Tuning a nanobody against a Streptomyces peptidoglycan binding-like protein

The target was a peptidoglycan binding-like domain-containing protein from Streptomyces, possibly just one domain of it.

Target sequence: MTYRSHLAAVLTTVALVGGTLATAGPAQAAPNVPNISKGSGNRAGVLCVQRGVNNWAQRTGQGRPLVEDKLFGSKTEAWVKKFQRASRLSVDGIVGKNTGNSILDNLTNDGTWRSACYGYIPSTRR

Starting nanobody (VHH), numbered sequentially along the chain: QVQLVESGGGSVQAGGSLRLSCAASGSLPSNYNIGWFRQAPGKEREGVAALNAFLGVEYYADSVKGRFTVSLDNAKNTVYLQMNSLKPEDTALYYCAADLRGRSLELFLRNPDYWGQGTQVTVSA

Structure prediction before any mutation:
């Protein structure tokens, strides 16, 4: 049952070889980016979180409350929690894959930002 | 397509400074990676310092942190490497490199798409 079928563009690349294979479908989950939260050293990811939250806040009449300074401090955490609540996500101030999906969605109509941020935000988007 | 032209290499005594420049010409997207690699005799090429032009995030190898600074002049599409407190072990051929696919800096550092011809830096004891 492990053959694969195949279907769809299963990506069997050469590098592989055999061996194991274990997954298919959205096996290409987004880059394997760790969660982003207060104190994170992922400066690009933090910038992207701040931009996405600001875009959401602006679209919902709340201005752009975060300085996009690449520093995940208490204010960024508080606004991530507000964003999570409005997006019906777990309100924990931690940007995991579900919150990351929503952040990327709020970058989609923002020029180059979504594509630039894709590799720095945890998500299940492709 | 992009062309990368380095300049600023030369010889200097330990403790000295040099500034390398790399002018990028051709069609550049707003999101690209550019930076500096080096290769000393008998060693593998290594990333030294790099940045993403759109996000403004930077990378430095541990061996150069605090001594080297990478910067980008967007108007001139020129990246600079300011090298201070140079040591003999900084002696190497320094290459400019770039990646126009908008990948992460980590992926750029592993396999850049475009390379300059290199400029020699020699630090004497």
């Amino acid at each position: 049952m492990t053959y694969r079928s195949h279907l769809a563009a299963v990506l069997t690349t050469v590098a592989l070889v055999g061996g194991t294979l274990a997954t298919a479908g959205p096996a290409q989950a987004a880059p394997n980016v760790p969660n982003i939260s207060k104190g994170s050293g992922n400066r690009a990811g933090v910038l992207c979180v701040q931009r996405g939250v600001n875009n959401w806040a602006q679209r919902t009449g709340q201005g752009r409350p975060l300085v996009e300074d690449k520093l995940f401090g208490s204010k960024t955490e508080a606004w991530v929690k507000k964003f999570q609540r409005a997006s019906r996500l777990s309100v924990d101030g931690i940007v995991g894959k579900n919150t990351g999906n929503s952040i990327l969605d709020n970058l989609t109509n923002d020029g180059t930002w979504r594509s630039a941020c894709y590799g720095y935000i945890p998500s299940t988007r492709r | 397509q992009v062309q990368l032209v380095e300049s600023g290499g030369g010889s200097v005594q330990a403790g000295g400074s040099l500034r390398l420049s790399c002018a990028a010409s051709g069609s550049l997207p707003s999101n690209y990676n550019i930076g500096w690699f080096r290769q000393a005799p008998g060693k593998e090429r290594e990333g030294v310092a790099a940045l993403n032009a759109f996000l403004g995030v930077e990378y430095y190898a541990d061996s150069v942190k605090g001594r080297f600074t990478v910067s980008l002049d967007n108007a001139k599409n020129t990246v600079y490497l300011q090298m201070n407190s140079l040591k003999p072990e900084d002696t190497a051929l320094y290459y400019c490199a770039a990646d126009l696919r908008g990948r992460s800096l980590e992926l750029f550092l592993r396999n850049p798409d475009y390379w300059g011809q290199g400029t020699q830096v020699t630090v004497s004891a």

Every structure here was computed, and every change in binding is a prediction rather than a measurement.

The first mutant carried p.Phe54Tyr, and the predicted change in binding was a large decrease. Phe54, in the nanobody's CDR2 loop, had rested against Thr112, Trp113 and Ala116 on a target helix. With tyrosine, the complex could not be modelled reliably. The only addition was a hydroxyl, which suggested little tolerance for extra length or polarity here. The starting sequence remained the working design.

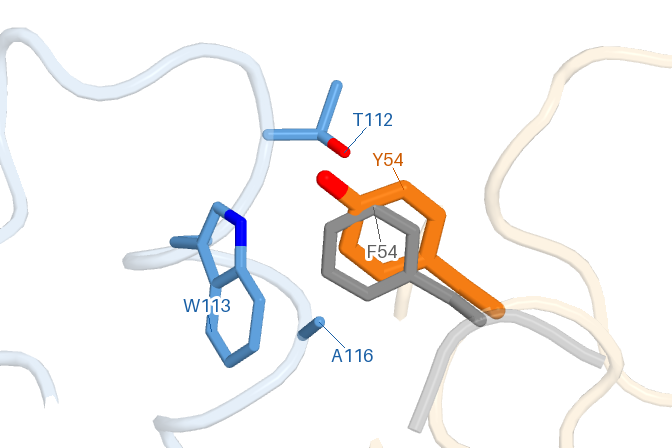
The p.Phe54Tyr replacement beside Thr112, Trp113 and Ala116, with the old side chain gray, the new one orange and target residues blue. Throughout, dashed lines are the polar contacts of just the one model drawn; the text follows the consensus of the predictions, so the two can differ.

For p.Asn31Leu, in CDR1, the predicted binding outlook was strongly negative. Asn31 had lain against the target's Ala116, and the mutant gave no dependable structure. Leucine might seem a natural partner for alanine, but the polar amide may have suited the surroundings or helped shape the loop.

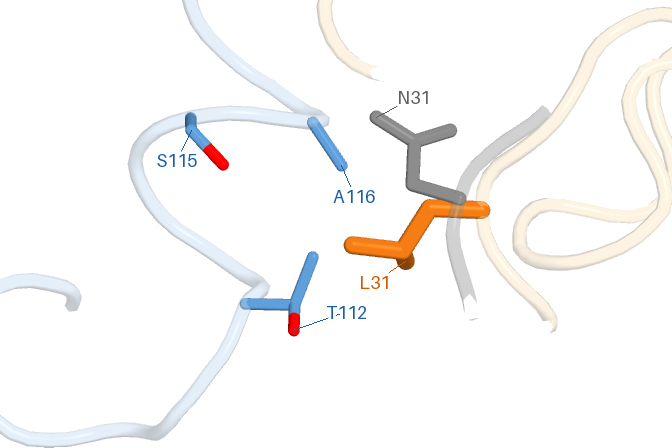
The p.Asn31Leu mutant laid onto the earlier pose, near target Thr112, Ser115 and Ala116.

With p.Phe54Ser, predicted affinity dropped sharply, and the nanobody's placement became uncertain. Serine is small and polar, so it probably could not cover the surface that phenylalanine had buried on the target's Thr112, Trp113 and Ala116.

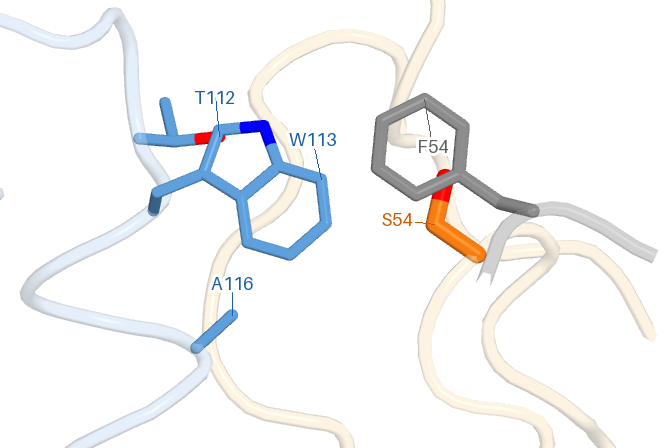
The p.Phe54Ser replacement with target Thr112, Trp113 and Ala116.

The p.Leu55Tyr mutant was predicted to underperform the working design by a wide margin. Leu55, also in CDR2, had nestled among the target's Leu47, Trp113, Ala116 and Tyr120. No trustworthy arrangement emerged with tyrosine, whose long, rigid side chain was plausibly the wrong shape for this hydrophobic patch.

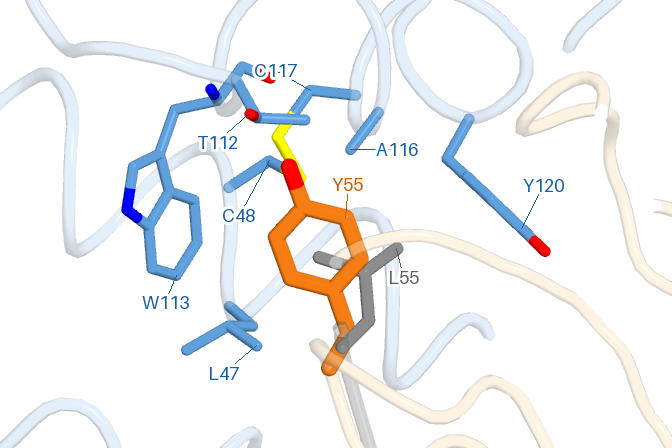
The p.Leu55Tyr mutant laid onto the earlier pose, among target residues including Leu47, Trp113, Ala116 and Tyr120.

With p.Leu55Ile, modelled binding deteriorated. The nanobody shifted, and isoleucine kept the target's Ala116 and Tyr120 but gave up Leu47 and Trp113 while picking up Ala44. The nanobody's Val57 also lost touch with target Lys70. Isoleucine matches leucine in size but branches closer to the backbone, so shape seemed to matter as well as hydrophobicity.

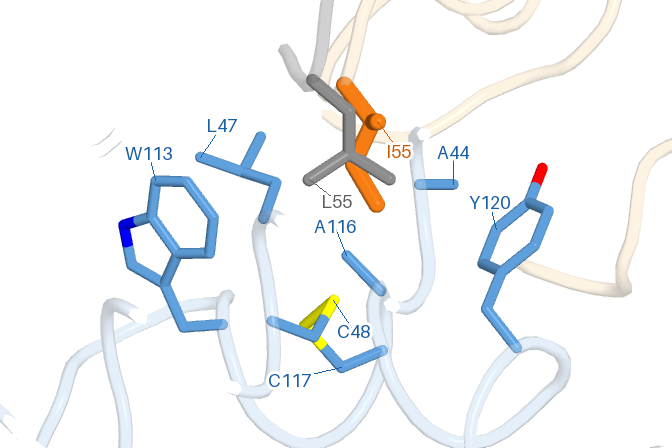
The p.Leu55Ile replacement with target residues including Ala44, Leu47, Trp113, Ala116 and Tyr120.

For p.Arg110Ala, in CDR3, the predicted change in binding was essentially none. Neither side chain made a lasting contact with the target, so the arginine's charge appeared dispensable, although the pose moved. The replacement was not carried forward.

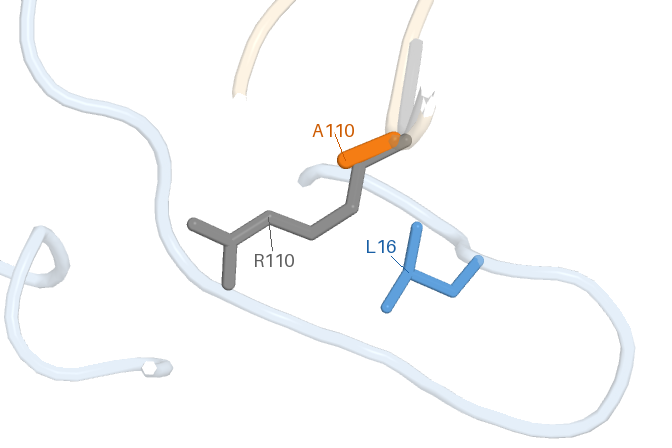
The p.Arg110Ala replacement and target Leu16, with the old binder laid onto the new pose.

The computed outlook for p.Leu55His was strongly negative, and the model could not settle on a way to bind. A flat, polar ring was probably a poor substitute for leucine against the target's Leu47, Trp113, Ala116 and Tyr120, since burying its nitrogens is costly without hydrogen-bond partners.

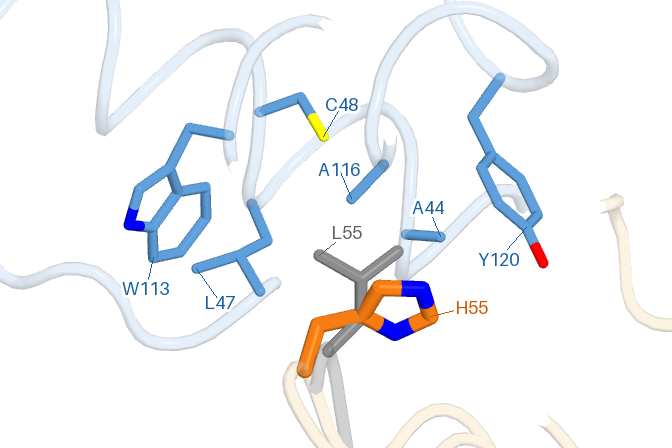
The p.Leu55His mutant laid onto the earlier pose, near target residues including Leu47, Trp113, Ala116 and Tyr120.

With p.Val57Trp, predicted affinity went down. Val57, in CDR2, had sat against the target's Arg43, Ala44 and Lys70, where a compact side chain could meet the alanine and the hydrocarbon stems of the charged residues. Tryptophan may have fitted that space poorly, though its structure was too uncertain to say.

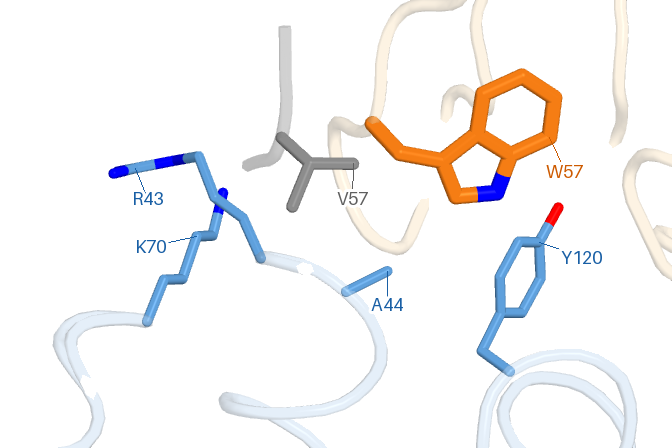
The p.Val57Trp replacement with target Arg43, Ala44, Lys70 and Tyr120.

The p.Val57Leu mutant was expected to fall far short of the working design, and it also lacked a credible bound structure. Leucine did worse than the much larger tryptophan, so bulk alone was no explanation. Valine's short, branched shape may have been what suited the target's Arg43, Ala44 and Lys70.

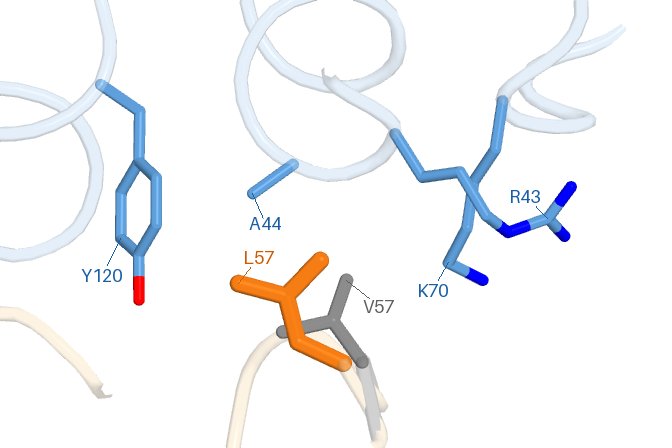
The p.Val57Leu mutant laid onto the earlier pose, near target Arg43, Ala44, Lys70 and Tyr120.

With p.Gly102Tyr, modelled binding deteriorated badly. Gly102, in CDR3, had only grazed the target's Ser115, and the mutant could not be placed with any certainty. The ring may have lacked room, or the loop may have needed backbone angles that glycine adopts most easily.

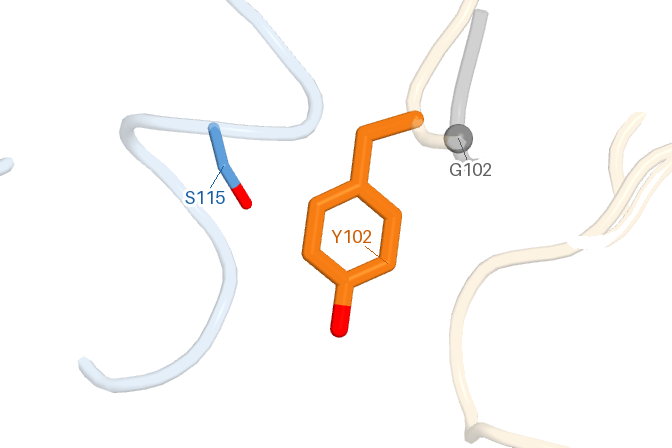
The p.Gly102Tyr mutant laid onto the earlier pose, beside target Ser115.

For p.Phe54Met, the predicted change was a decrease in binding, milder than with tyrosine or serine. Methionine held on to the target's Trp113 but lost Thr112 and Ala116. As the nanobody shifted, its Asn31 left target Ala116, its Leu55 left Leu47, and its Val57 traded Arg43 for Tyr120. A flexible hydrophobic chain seemed only a partial stand-in for the flat ring.

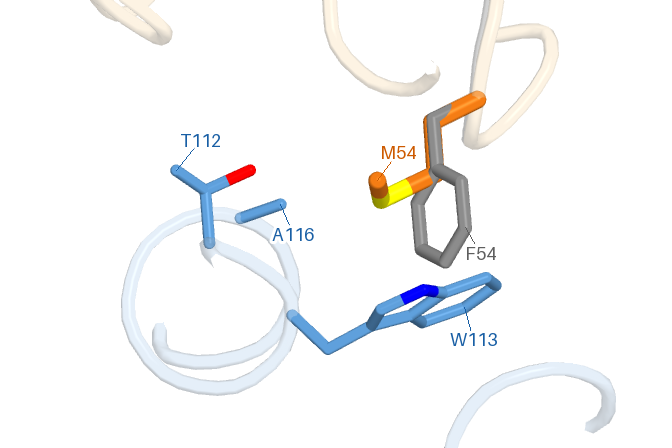
The p.Phe54Met replacement with target Thr112, Trp113 and Ala116, the old binder laid onto the new pose.

The predicted outlook for p.Leu105Val, in CDR3, was neutral. The pose moved, but valine preserved the backbone hydrogen bond that leucine had made to the target's Tyr120. A main-chain bond can survive a smaller side chain, which may be why little changed. The working design kept leucine.

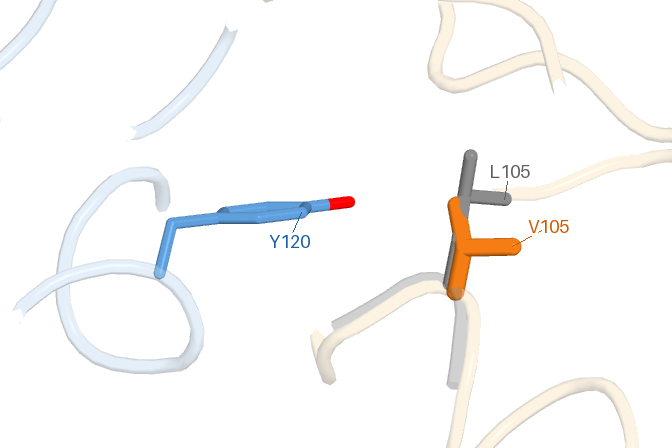
The p.Leu105Val replacement beside target Tyr120, with the old binder laid onto the new pose.

With p.Phe54His, computed affinity fell steeply, and no convincing complex emerged. Histidine offered a ring, but a smaller and more polar one. Taken with the other replacements here, this suggested that the target's Thr112, Trp113 and Ala116 preferred a side chain both aromatic and nonpolar.

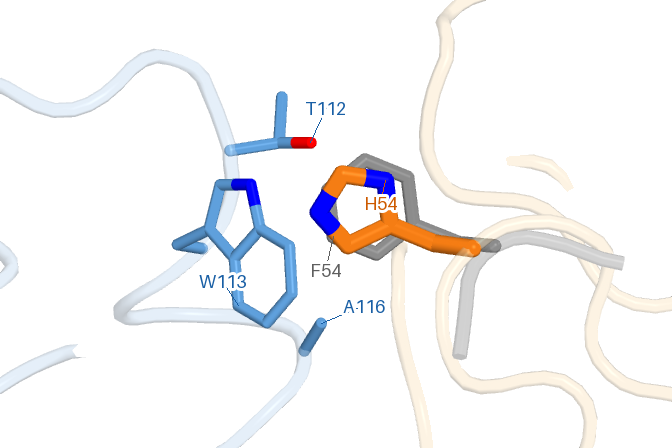
The p.Phe54His replacement with target Thr112, Trp113 and Ala116.

The p.Gly56Asp mutant was predicted to outperform the working design, and took its place. The pose shifted, yet aspartate, like glycine before it, only brushed the target's Lys70 from CDR2. A negative charge near lysine could have helped, but no salt bridge appeared, so the contacts left the gain unexplained.

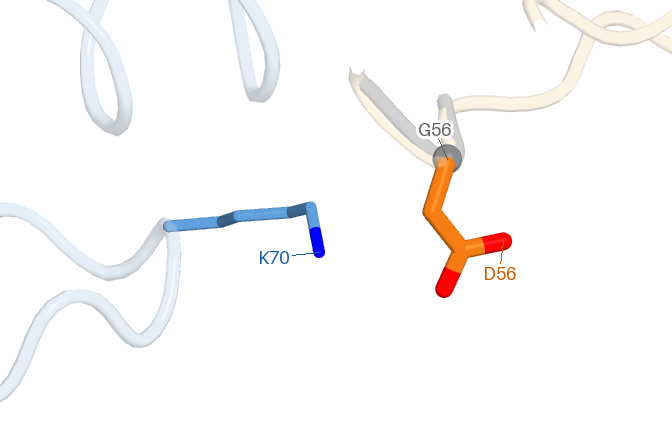
The p.Gly56Asp replacement beside target Lys70, with the old binder laid onto the new pose.

With p.Tyr59Leu added, modelled binding improved over the working design, and this replacement was also kept. Neither residue at this CDR2 position touched the target consistently. The nanobody shifted, so an indirect effect on the loop was possible, but no contact accounted for the result.

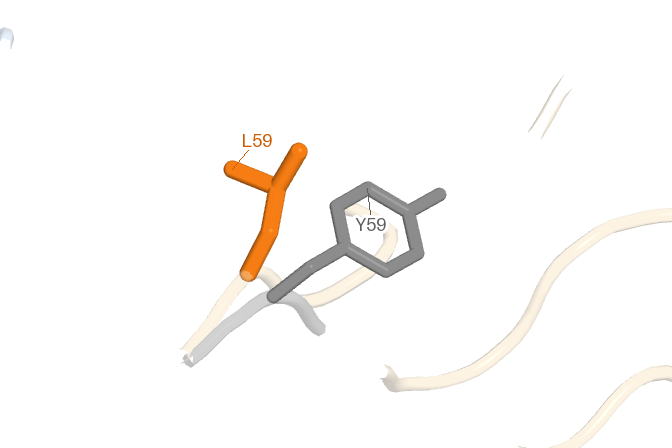
The p.Tyr59Leu replacement, with no target residue close enough to be drawn.

For p.Leu105Phe, made on top of those two replacements, the predicted change in binding was an increase, and the mutant became the working design. Phenylalanine lay against the target's Tyr120 in place of leucine's backbone hydrogen bond. In the shifted pose, the nanobody's Arg103 took over backbone bonding to Tyr120, while its Ser104 lost contact with that residue. An aromatic ring plausibly offered the tyrosine a broader surface than leucine or valine could.

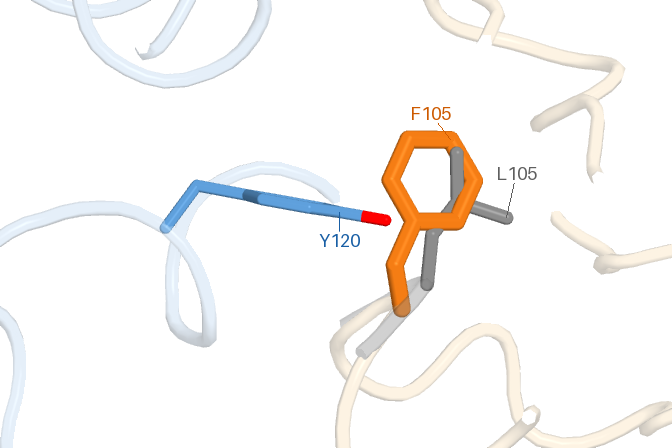
The p.Leu105Phe replacement beside target Tyr120.

The best design overall combined p.Gly56Asp, p.Tyr59Leu and p.Leu105Phe, and was predicted to bind far better than the start. Its confidently modelled interface also showed the nanobody's Asp56 making a backbone hydrogen bond to target Lys70, its Leu55 reaching Cys48 and its Ser104 meeting Gly119. These contacts could not be credited to any single replacement.

Final sequence: QVQLVESGGGSVQAGGSLRLSCAASGSLPSNYNIGWFRQAPGKEREGVAALNAFLDVELYADSVKGRFTVSLDNAKNTVYLQMNSLKPEDTALYYCAADLRGRSFELFLRNPDYWGQGTQVTVSA

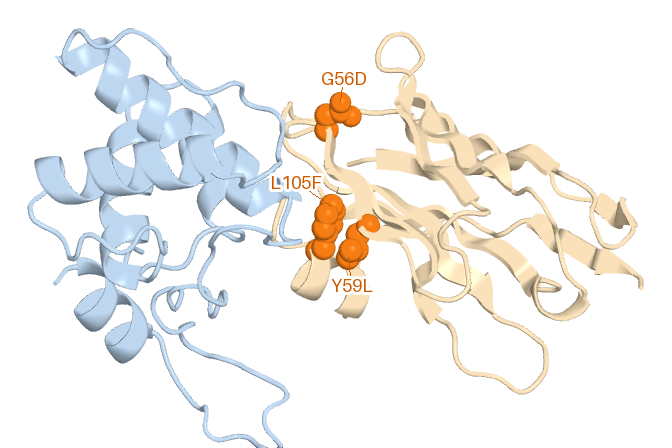
The whole final complex, with the target pale blue, the binder pale orange and the side chains that differ from the start as orange spheres.

For this target, the predictions favored a precisely shaped hydrophobic CDR2. That meant phenylalanine at binder position 54 against the target's Thr112, Trp113 and Ala116, leucine at 55 among Leu47, Cys48, Trp113, Ala116 and Tyr120, and valine at 57 against Arg43, Ala44 and Lys70. In CDR1, Asn31 was preferred to leucine beside target Ala116, while Ser30, never varied, hydrogen-bonded to Thr112.

Around that core, the predictions favored aspartate at binder position 56 near target Lys70, phenylalanine at 105 against Tyr120 and, for reasons unclear, leucine at 59. They argued against polar side chains at 54 and 55, larger ones at 57 and a bulky ring in place of Gly102. Even conservative swaps at 54, 55 and 57 lowered predicted binding, and the gains came from the positions around them.